# A nanobody against DNA polymerase mu

The starting design was a nanobody modelled against one face of a domain from DNA polymerase mu, a DNA repair enzyme. All structures here were computed, and every effect on binding is a prediction rather than a measurement.

Target sequence: GTPPSTRFPGVAIYLVEPRMGRSRRAFLTGLARSKGFRVLDACSSEATHVVMEETSAEEAVSWQERRMAAAPPGCTPPALLDISWLTESLGAGQPVPVECRHRLE

Starting nanobody: QVQLQESGGGLVQAGGSLRLSCAASGSTSGIDLMGWYRQAPGKEREFVAGILRAQLPRYADSVKGRFTISRDNDTVYLQMNSLKPEDTAVYYCAATERRTSYYAGDPEYWGQGTQVTVSS

This is the structural model for those sequences.
Amino acid sequence: GTPPSTRFPGVAIYLVEPRMGRSRRAFLTGLARSKGFRVLDACSSEATHVVMEETSAEEAVSWQERRMAAAPPGCTPPALLDISWLTESLGAGQPVPVECRHRLE
Amino acid sequence: QVQLQESGGGLVQAGGSLRLSCAASGSTSGIDLMGWYRQAPGKEREFVAGILRAQLPRYADSVKGRFTISRDNDTVYLQMNSLKPEDTAVYYCAATERRTSYYAGDPEYWGQGTQVTVSS
């Protein structure tokens, strides 16, 4: 069959796995892809929106510092977002603007 | 510590409809994803439909347009229309916590199942 198309250039989502368990992460991934979002299977420099659940600002910053230490120079850091950004965007069928309440940092 | 109780299965002619229900009880505050899987004799259990507490549903391709999942807090419903003999299976309610643990590959909680039989 035809590969799923993506609808939203500039949006590449990575779901941080340790807090979501595999079953729930797979469900969210499938749902997002069905609505045209690009969801990455692995953390990479392509990520623009990194979505975390039940993660403090300190934990999110620590995660990003470790990621950026391993990233190629000049990589644009992704937005570090609470799960609420994803669920609101899925409800809307398109990426919602990132608001202060969505940001972990 | 979460129990799931299904109801609503039965025998129906092809083209008919059934409505399944599943109520979760116990320590349910951490449950986010609820849904349905099914298993036909001699086949692997497969995902049918799921819905988040935020009311965001997802369906297997084989049931899109015919089945509708809905949810009221800790109770989930599956309206099955235009039923086909291929839909004959035991239908299991399943639930997944929001959780921070990486260990689970499948839903943590399962009902006992309810038989749906579609005759031609």

Numbering runs sequentially along each chain, without an antibody scheme. The nanobody's Leu33 (CDR1), Phe47 (framework), Leu52 and Arg58 (both CDR2) gathered around Phe27 on a target helix. Its Leu56 lay against target Leu31, Thr87 and Leu90, its Asp32 formed a salt bridge with target Arg24, and its Tyr102 (CDR3) hydrogen-bonded to target Glu17 and Arg22.

Every mutation was made in the nanobody, and each mutant was compared with the baseline, the best design up to that point.

## Leucine 33 to phenylalanine, serine 101 to threonine

This pair was predicted to weaken binding sharply. Leu33 had packed against target Phe27, while Ser101 in CDR3 only grazed target Gly21. A ring at position 33 may have crowded Phe27, but the mutant had no reliable pose to confirm this.

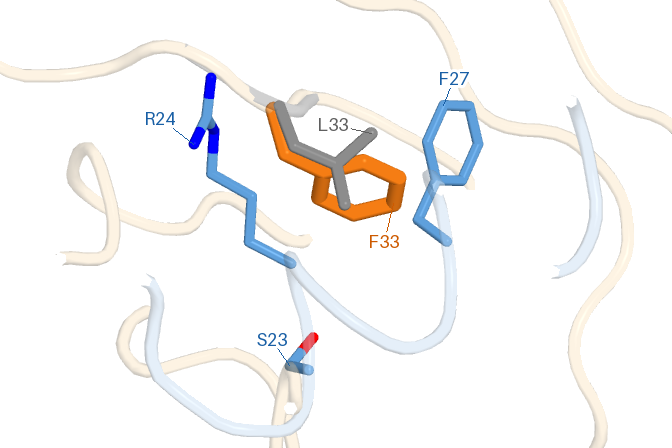
Leucine 33 to phenylalanine, overlaid on the baseline pose near target Arg24 and Phe27, with the old side chain gray, the new one orange and target residues blue. The close-ups each come from a single predicted structure, whose polar contacts are dashed; a bond that most other predictions lack is treated as absent in the text.

## Glycine 50 to threonine, arginine 99 to tyrosine

A large reduction in affinity was expected, and the model could not place this mutant with confidence. Gly50 in CDR2 had lightly touched target Phe27, and Arg99 in CDR3 had skimmed the target loop from Arg19 to Gly21. Either site may have lacked room for its new side chain.

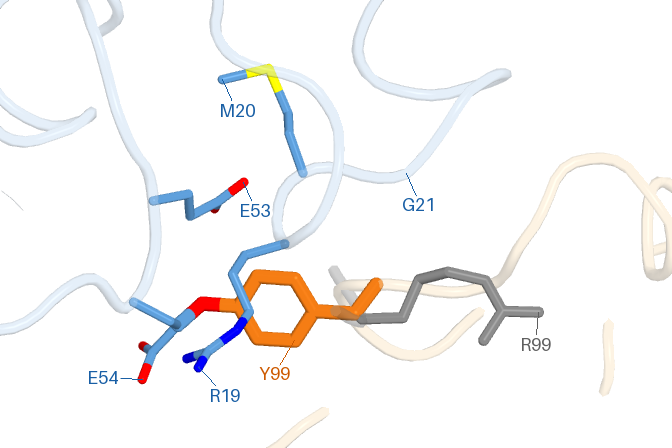
Arginine 99 to tyrosine beside target Arg19, Met20 and Gly21.

## Arginine 58 to isoleucine, threonine 100 to alanine

These mutations were predicted to weaken binding greatly. Arg58 had lain along target Phe27, Gly30 and Leu31, whereas Thr100 in CDR3 was marginal to the interface. Branched isoleucine may have fitted the helix poorly, although no dependable pose emerged.

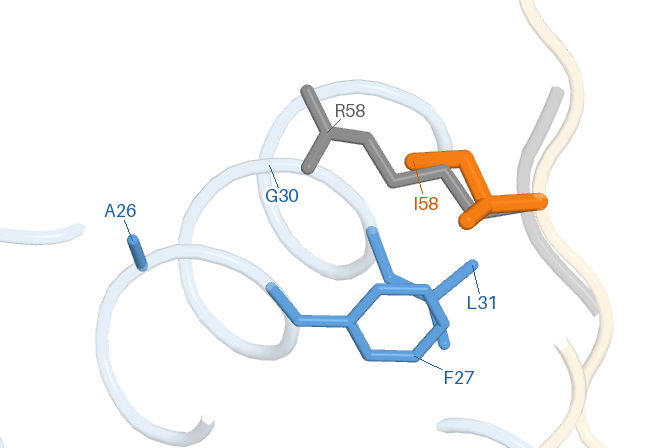
Arginine 58 to isoleucine beside target Phe27, Gly30 and Leu31.

## Arginine 58 to asparagine, arginine 99 to proline

The double mutant was expected to enhance affinity and became the baseline. Asn58 retained contact with target Phe27 and Leu31, and Pro99 packed against target Arg19, Met20 and Gly21, which arginine had only brushed. Nanobody Leu33 also reached target Arg24, while nanobody Asp106 met target Gly21 and hydrogen-bonded to the Arg22 backbone. Proline may have stiffened CDR3, and shedding two positive charges may have suited this arginine-rich surface.

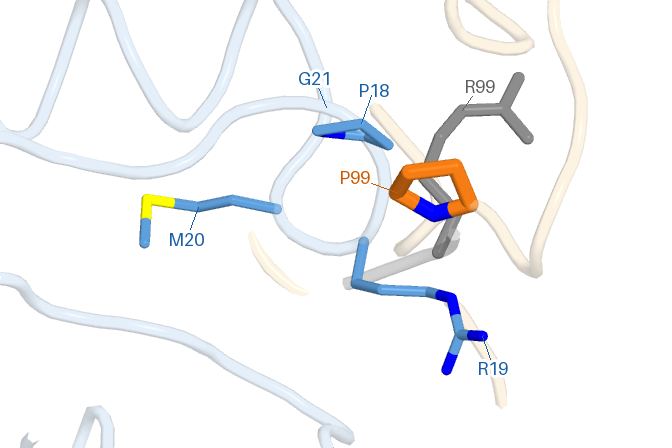
Arginine 99 to proline against the target loop from Pro18 to Gly21.

## Serine 101 to aspartate

Predicted binding was essentially unchanged, so the baseline stood. Serine had grazed target Arg19, and aspartate found no lasting partner despite its complementary charge.

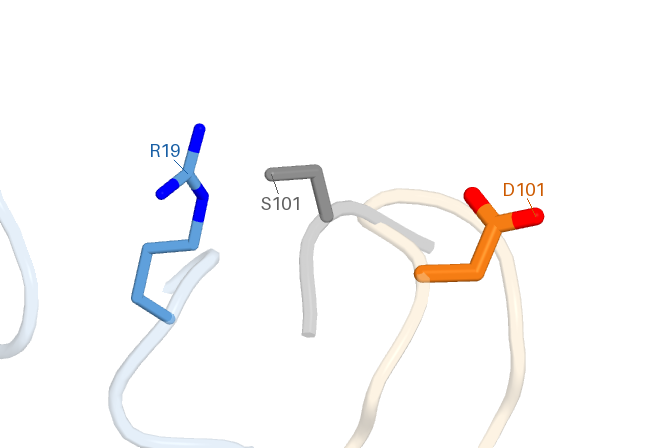
Serine 101 to aspartate near target Arg19.

## Arginine 98 to lysine

This CDR3 mutation was predicted to strengthen binding and was carried forward. Arginine had packed against target Arg24. Lysine kept that contact and also lay against target Glu53, forming a salt bridge. Since both side chains are positive, the benefit probably came from better placement of the charge.

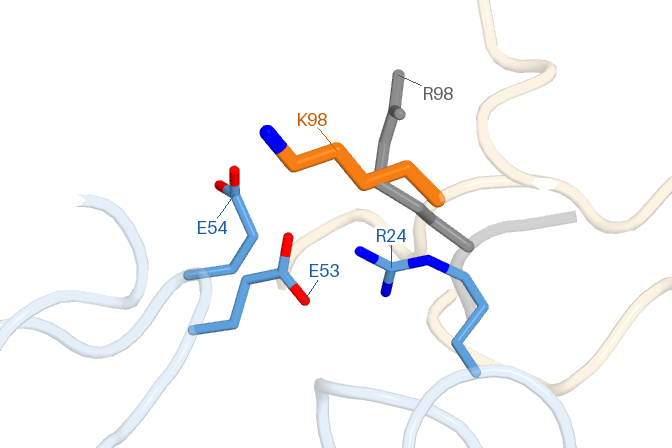
Arginine 98 to lysine among target Arg24, Glu53 and Glu54.

## Tyrosine 102 to glutamate

Affinity was expected to stay about the same, and the mutation was not kept. In this baseline Tyr102 no longer held any steady target contact, so little was at stake. Glutamate rested against target Pro18 without evident benefit.

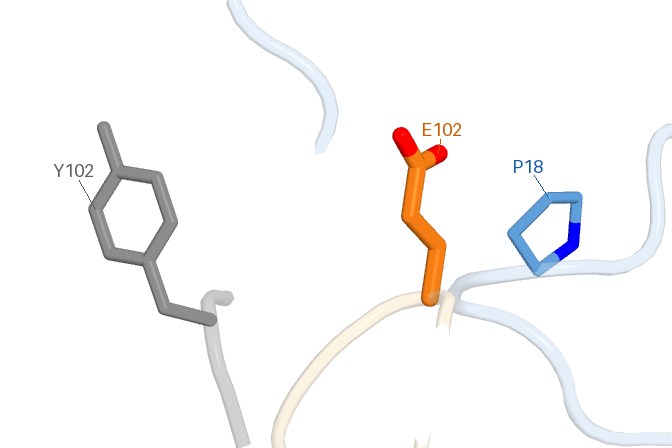
Tyrosine 102 to glutamate near target Pro18, with the earlier nanobody overlaid on the new pose.

## Leucine 52 to phenylalanine, asparagine 58 to isoleucine, serine 101 to glutamate

The triple mutant was predicted to weaken binding severely and had no trustworthy pose. Leu52 and Asn58 had both packed against target Phe27, while Ser101 was peripheral. Reshaping two neighbors of that ring may have spoiled a close fit.

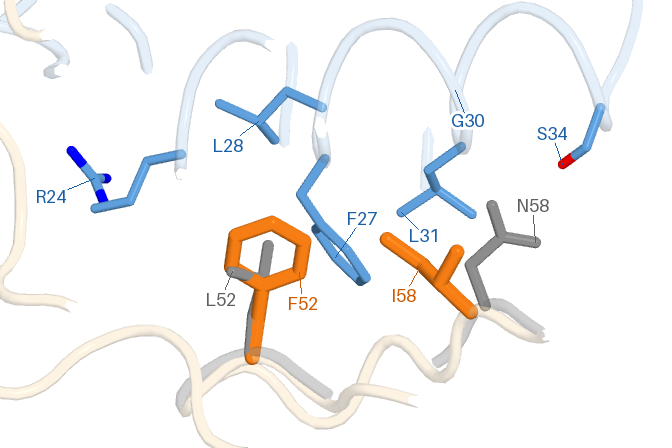
Leucine 52 to phenylalanine and asparagine 58 to isoleucine, overlaid on the baseline pose around target Phe27 and Leu31.

## Leucine 52 to phenylalanine, asparagine 58 to tyrosine

Together these were expected to reduce affinity steeply. Two rings replaced smaller side chains that had contacted target Phe27, and the binding mode became uncertain. Crowding was plausible, but neither mutation was tried alone.

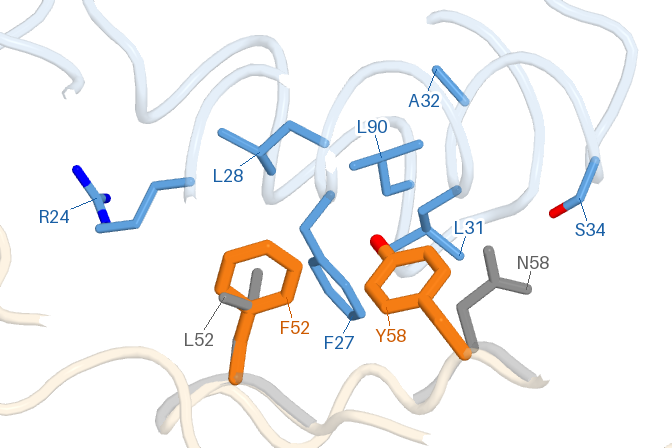
Leucine 52 to phenylalanine and asparagine 58 to tyrosine, overlaid on the baseline pose around target Phe27, Leu28 and Leu31.

## Leucine 33 to tyrosine, proline 57 to lysine, threonine 100 to valine

Much weaker binding was predicted, with no convincing placement on the target. Leu33 had bridged target Arg24 and Phe27, Pro57 in CDR2 had brushed Phe27 and Leu31, and Thr100 had no stable partner. The ring at position 33 was again a suspect.

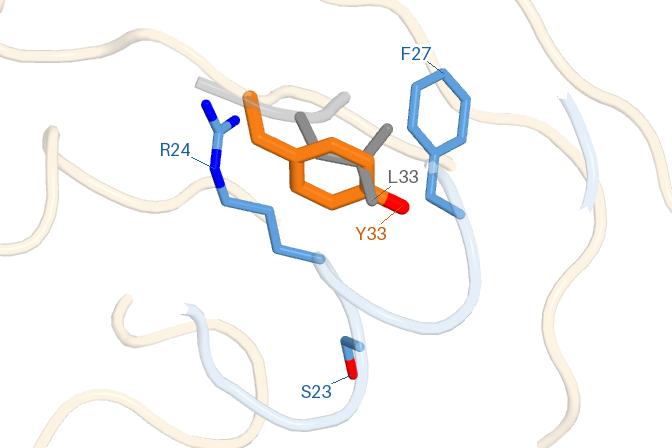
Leucine 33 to tyrosine beside target Ser23, Arg24 and Phe27.

## Serine 101 to aspartate, glutamate 108 to isoleucine

These CDR3 mutations left expected affinity much as it was and were set aside. Isoleucine gave up glutamate's hydrogen bond to target Ser23, and Asp101 merely grazed target Pro18. Nanobody Lys98 gained a salt bridge with target Glu54, perhaps offsetting the loss.

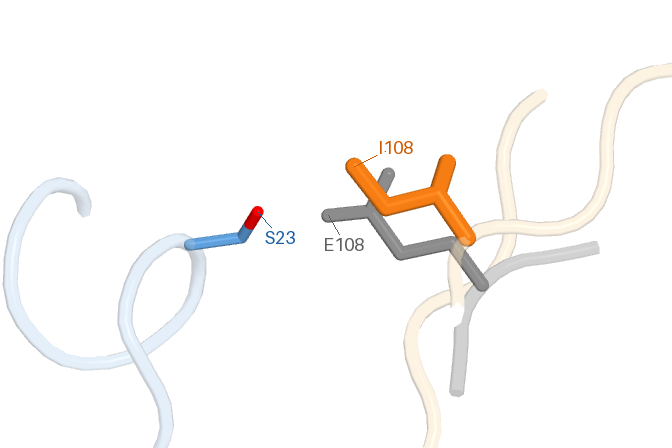
Glutamate 108 to isoleucine beside target Ser23.

## Leucine 33 to phenylalanine, lysine 98 to tyrosine

This mutant was predicted to weaken binding drastically. Tyrosine could not reproduce the salt bridge between Lys98 and target Glu53, and phenylalanine displaced the leucine lying against target Arg24 and Phe27. Without a credible pose, the blame could not be divided.

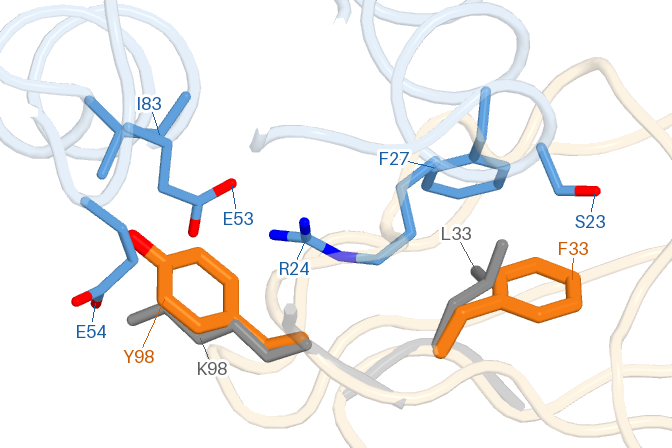
Leucine 33 to phenylalanine and lysine 98 to tyrosine, overlaid on the baseline pose near target Arg24, Phe27 and Glu53.

## Glycine 30 to arginine, glutamate 108 to isoleucine

The combination was expected to enhance affinity and became the baseline. In CDR1, where glycine had made no steady contact, Arg30 formed a salt bridge with target Glu54. Ile108 again lost the hydrogen bond to target Ser23, and nanobody Lys98 again reached Glu54. Those last two changes had appeared before without benefit, which pointed to Arg30, though it was never tested alone.

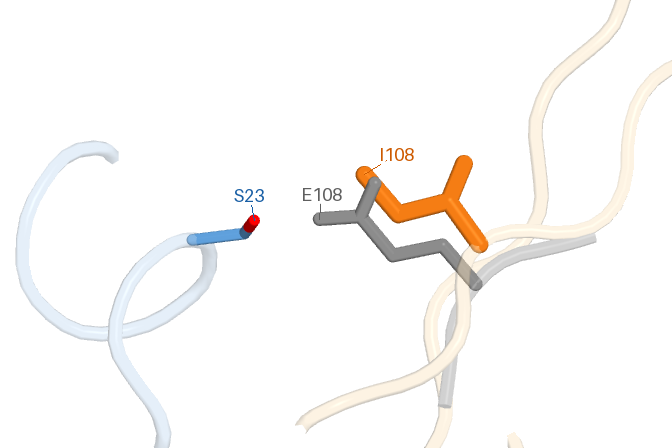
Glutamate 108 to isoleucine next to target Ser23.

## Isoleucine 31 to valine, proline 57 to alanine, threonine 96 to valine

These three mutations were predicted to strengthen binding, and all were kept. Val96 in CDR3 packed against target Ser23 and Arg24, which threonine had only skimmed; a methyl in place of a hydroxyl may have suited arginine's hydrocarbon stem. Position 31 in CDR1 still lacked a steady contact, and position 57 still brushed target Phe27 and Leu31. Nanobody Lys98 packed against target Glu53, while nanobody Asp106 shifted from target Gly21 and the Arg22 backbone toward Ser23. No single mutation could be credited.

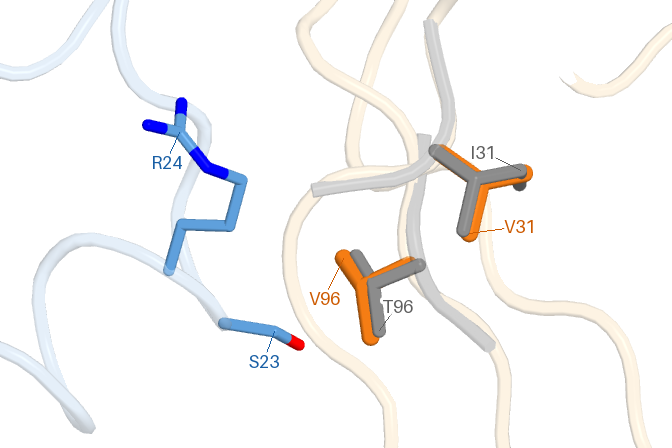
Threonine 96 to valine and isoleucine 31 to valine, with target Ser23 and Arg24.

## Serine 101 to aspartate

On the new baseline, this mutation was predicted to make little difference to binding and was not adopted. Serine had brushed target Pro18, and aspartate only brushed Pro18 and Arg19. Nanobody Lys98 lost its packing against target Glu53 at no clear cost.

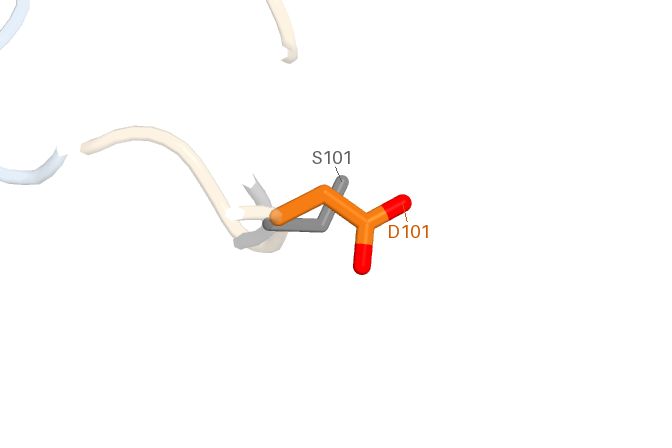
Serine 101 to aspartate, with no target residue close enough to be drawn.

## Aspartate 32, leucine 33 and tyrosine 102 to asparagine

The three asparagines were expected to reduce affinity greatly. Asn32 exchanged the salt bridge with target Arg24 for a hydrogen bond, Asn33 lost target Phe27, and nanobody Val96 slipped off Arg24. Asn102 kept tyrosine's contact with target Pro18 and hydrogen-bonded to Arg19, and nanobody Asp106 regained its bond to the target Arg22 backbone. These gains apparently could not replace the lost charge pairing and hydrophobic packing.

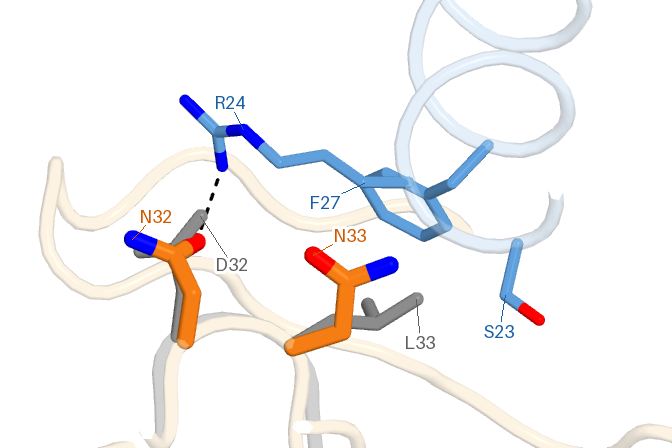
Aspartate 32 and leucine 33 to asparagine beside target Arg24 and Phe27.

## Tyrosine 102 to glutamate, glycine 105 to glutamate, proline 107 to isoleucine

No appreciable change in binding was predicted, and the baseline remained. Position 102 moved from target Pro18 to Arg19, but its new charge lay near target Glu59. Glu105 lost glycine's faint contact with target Gly21, and position 107 stayed unengaged. Nanobody Val96 and Lys98 lost some packing, while Asp106 moved back toward target Gly21 and Arg22. These CDR3 shifts seemed to balance.

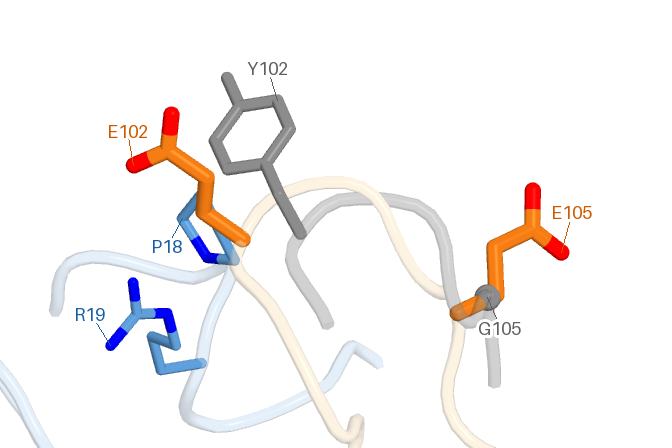
Tyrosine 102 and glycine 105 to glutamate near target Pro18 and Arg19.

## Tyrosine 102 to glutamate, proline 107 to isoleucine

Expected affinity again held level, and the pair was not retained. Glu102 only grazed target Pro18 and Arg19, position 107 had no steady partner before or after, and nanobody Lys98 lost its packing against target Glu53. This stretch of CDR3 appeared permissive.

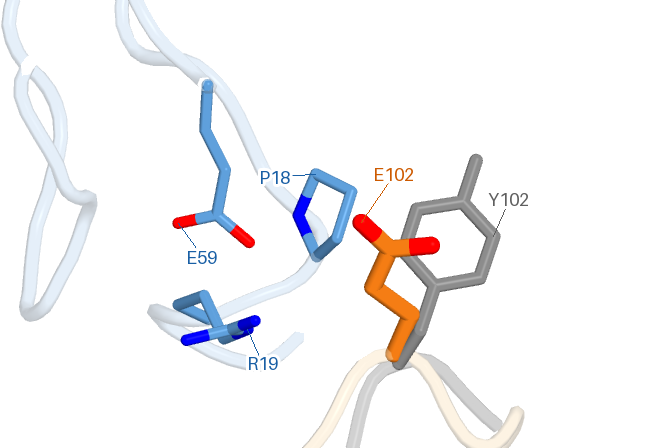
Tyrosine 102 to glutamate near target Pro18, Arg19 and Glu59.

## The best design

The best nanobody carried Arg30, Val31, Ala57, Asn58, Val96, Lys98, Pro99 and Ile108. It had a confidently modelled interface and was predicted to bind far more strongly than the starting design.

Its sequence: QVQLQESGGGLVQAGGSLRLSCAASGSTSRVDLMGWYRQAPGKEREFVAGILRAQLANYADSVKGRFTISRDNDTVYLQMNSLKPEDTAVYYCAAVEKPTSYYAGDPIYWGQGTQVTVSS

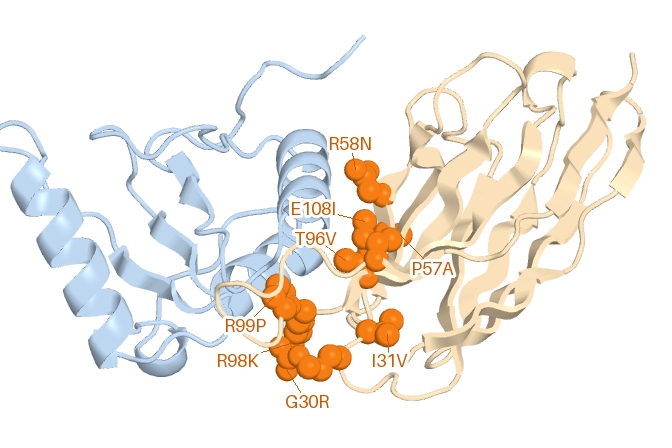
The whole complex, with the target pale blue, the nanobody pale orange and side chains that differ from the start as orange spheres.

## What the target wants

The predictions favored a close fit around target Phe27, supplied by nanobody Leu33, Phe47, Leu52 and a compact Asn58, with Leu56 covering target Thr87 and Leu90. They also favored matched charges: nanobody Asp32 for target Arg24, Lys98 for Glu53 and Arg30 for Glu54. In CDR3, the preferred design set small nonpolar residues against the target, Val96 on Ser23 and Arg24 and Pro99 on the Arg19 to Gly21 loop, while Asp106 hydrogen-bonded to Ser23.

The predictions disfavored mutants with new rings at nanobody positions 33, 52, 58, 98 or 99, isoleucine at 58, threonine at 50, or asparagines at 32 and 33, although each of these came with other mutations. Added acids at positions 101, 102 and 105 brought no predicted gain, even beside the target's arginines. Charge appeared useful where it could form a definite salt bridge.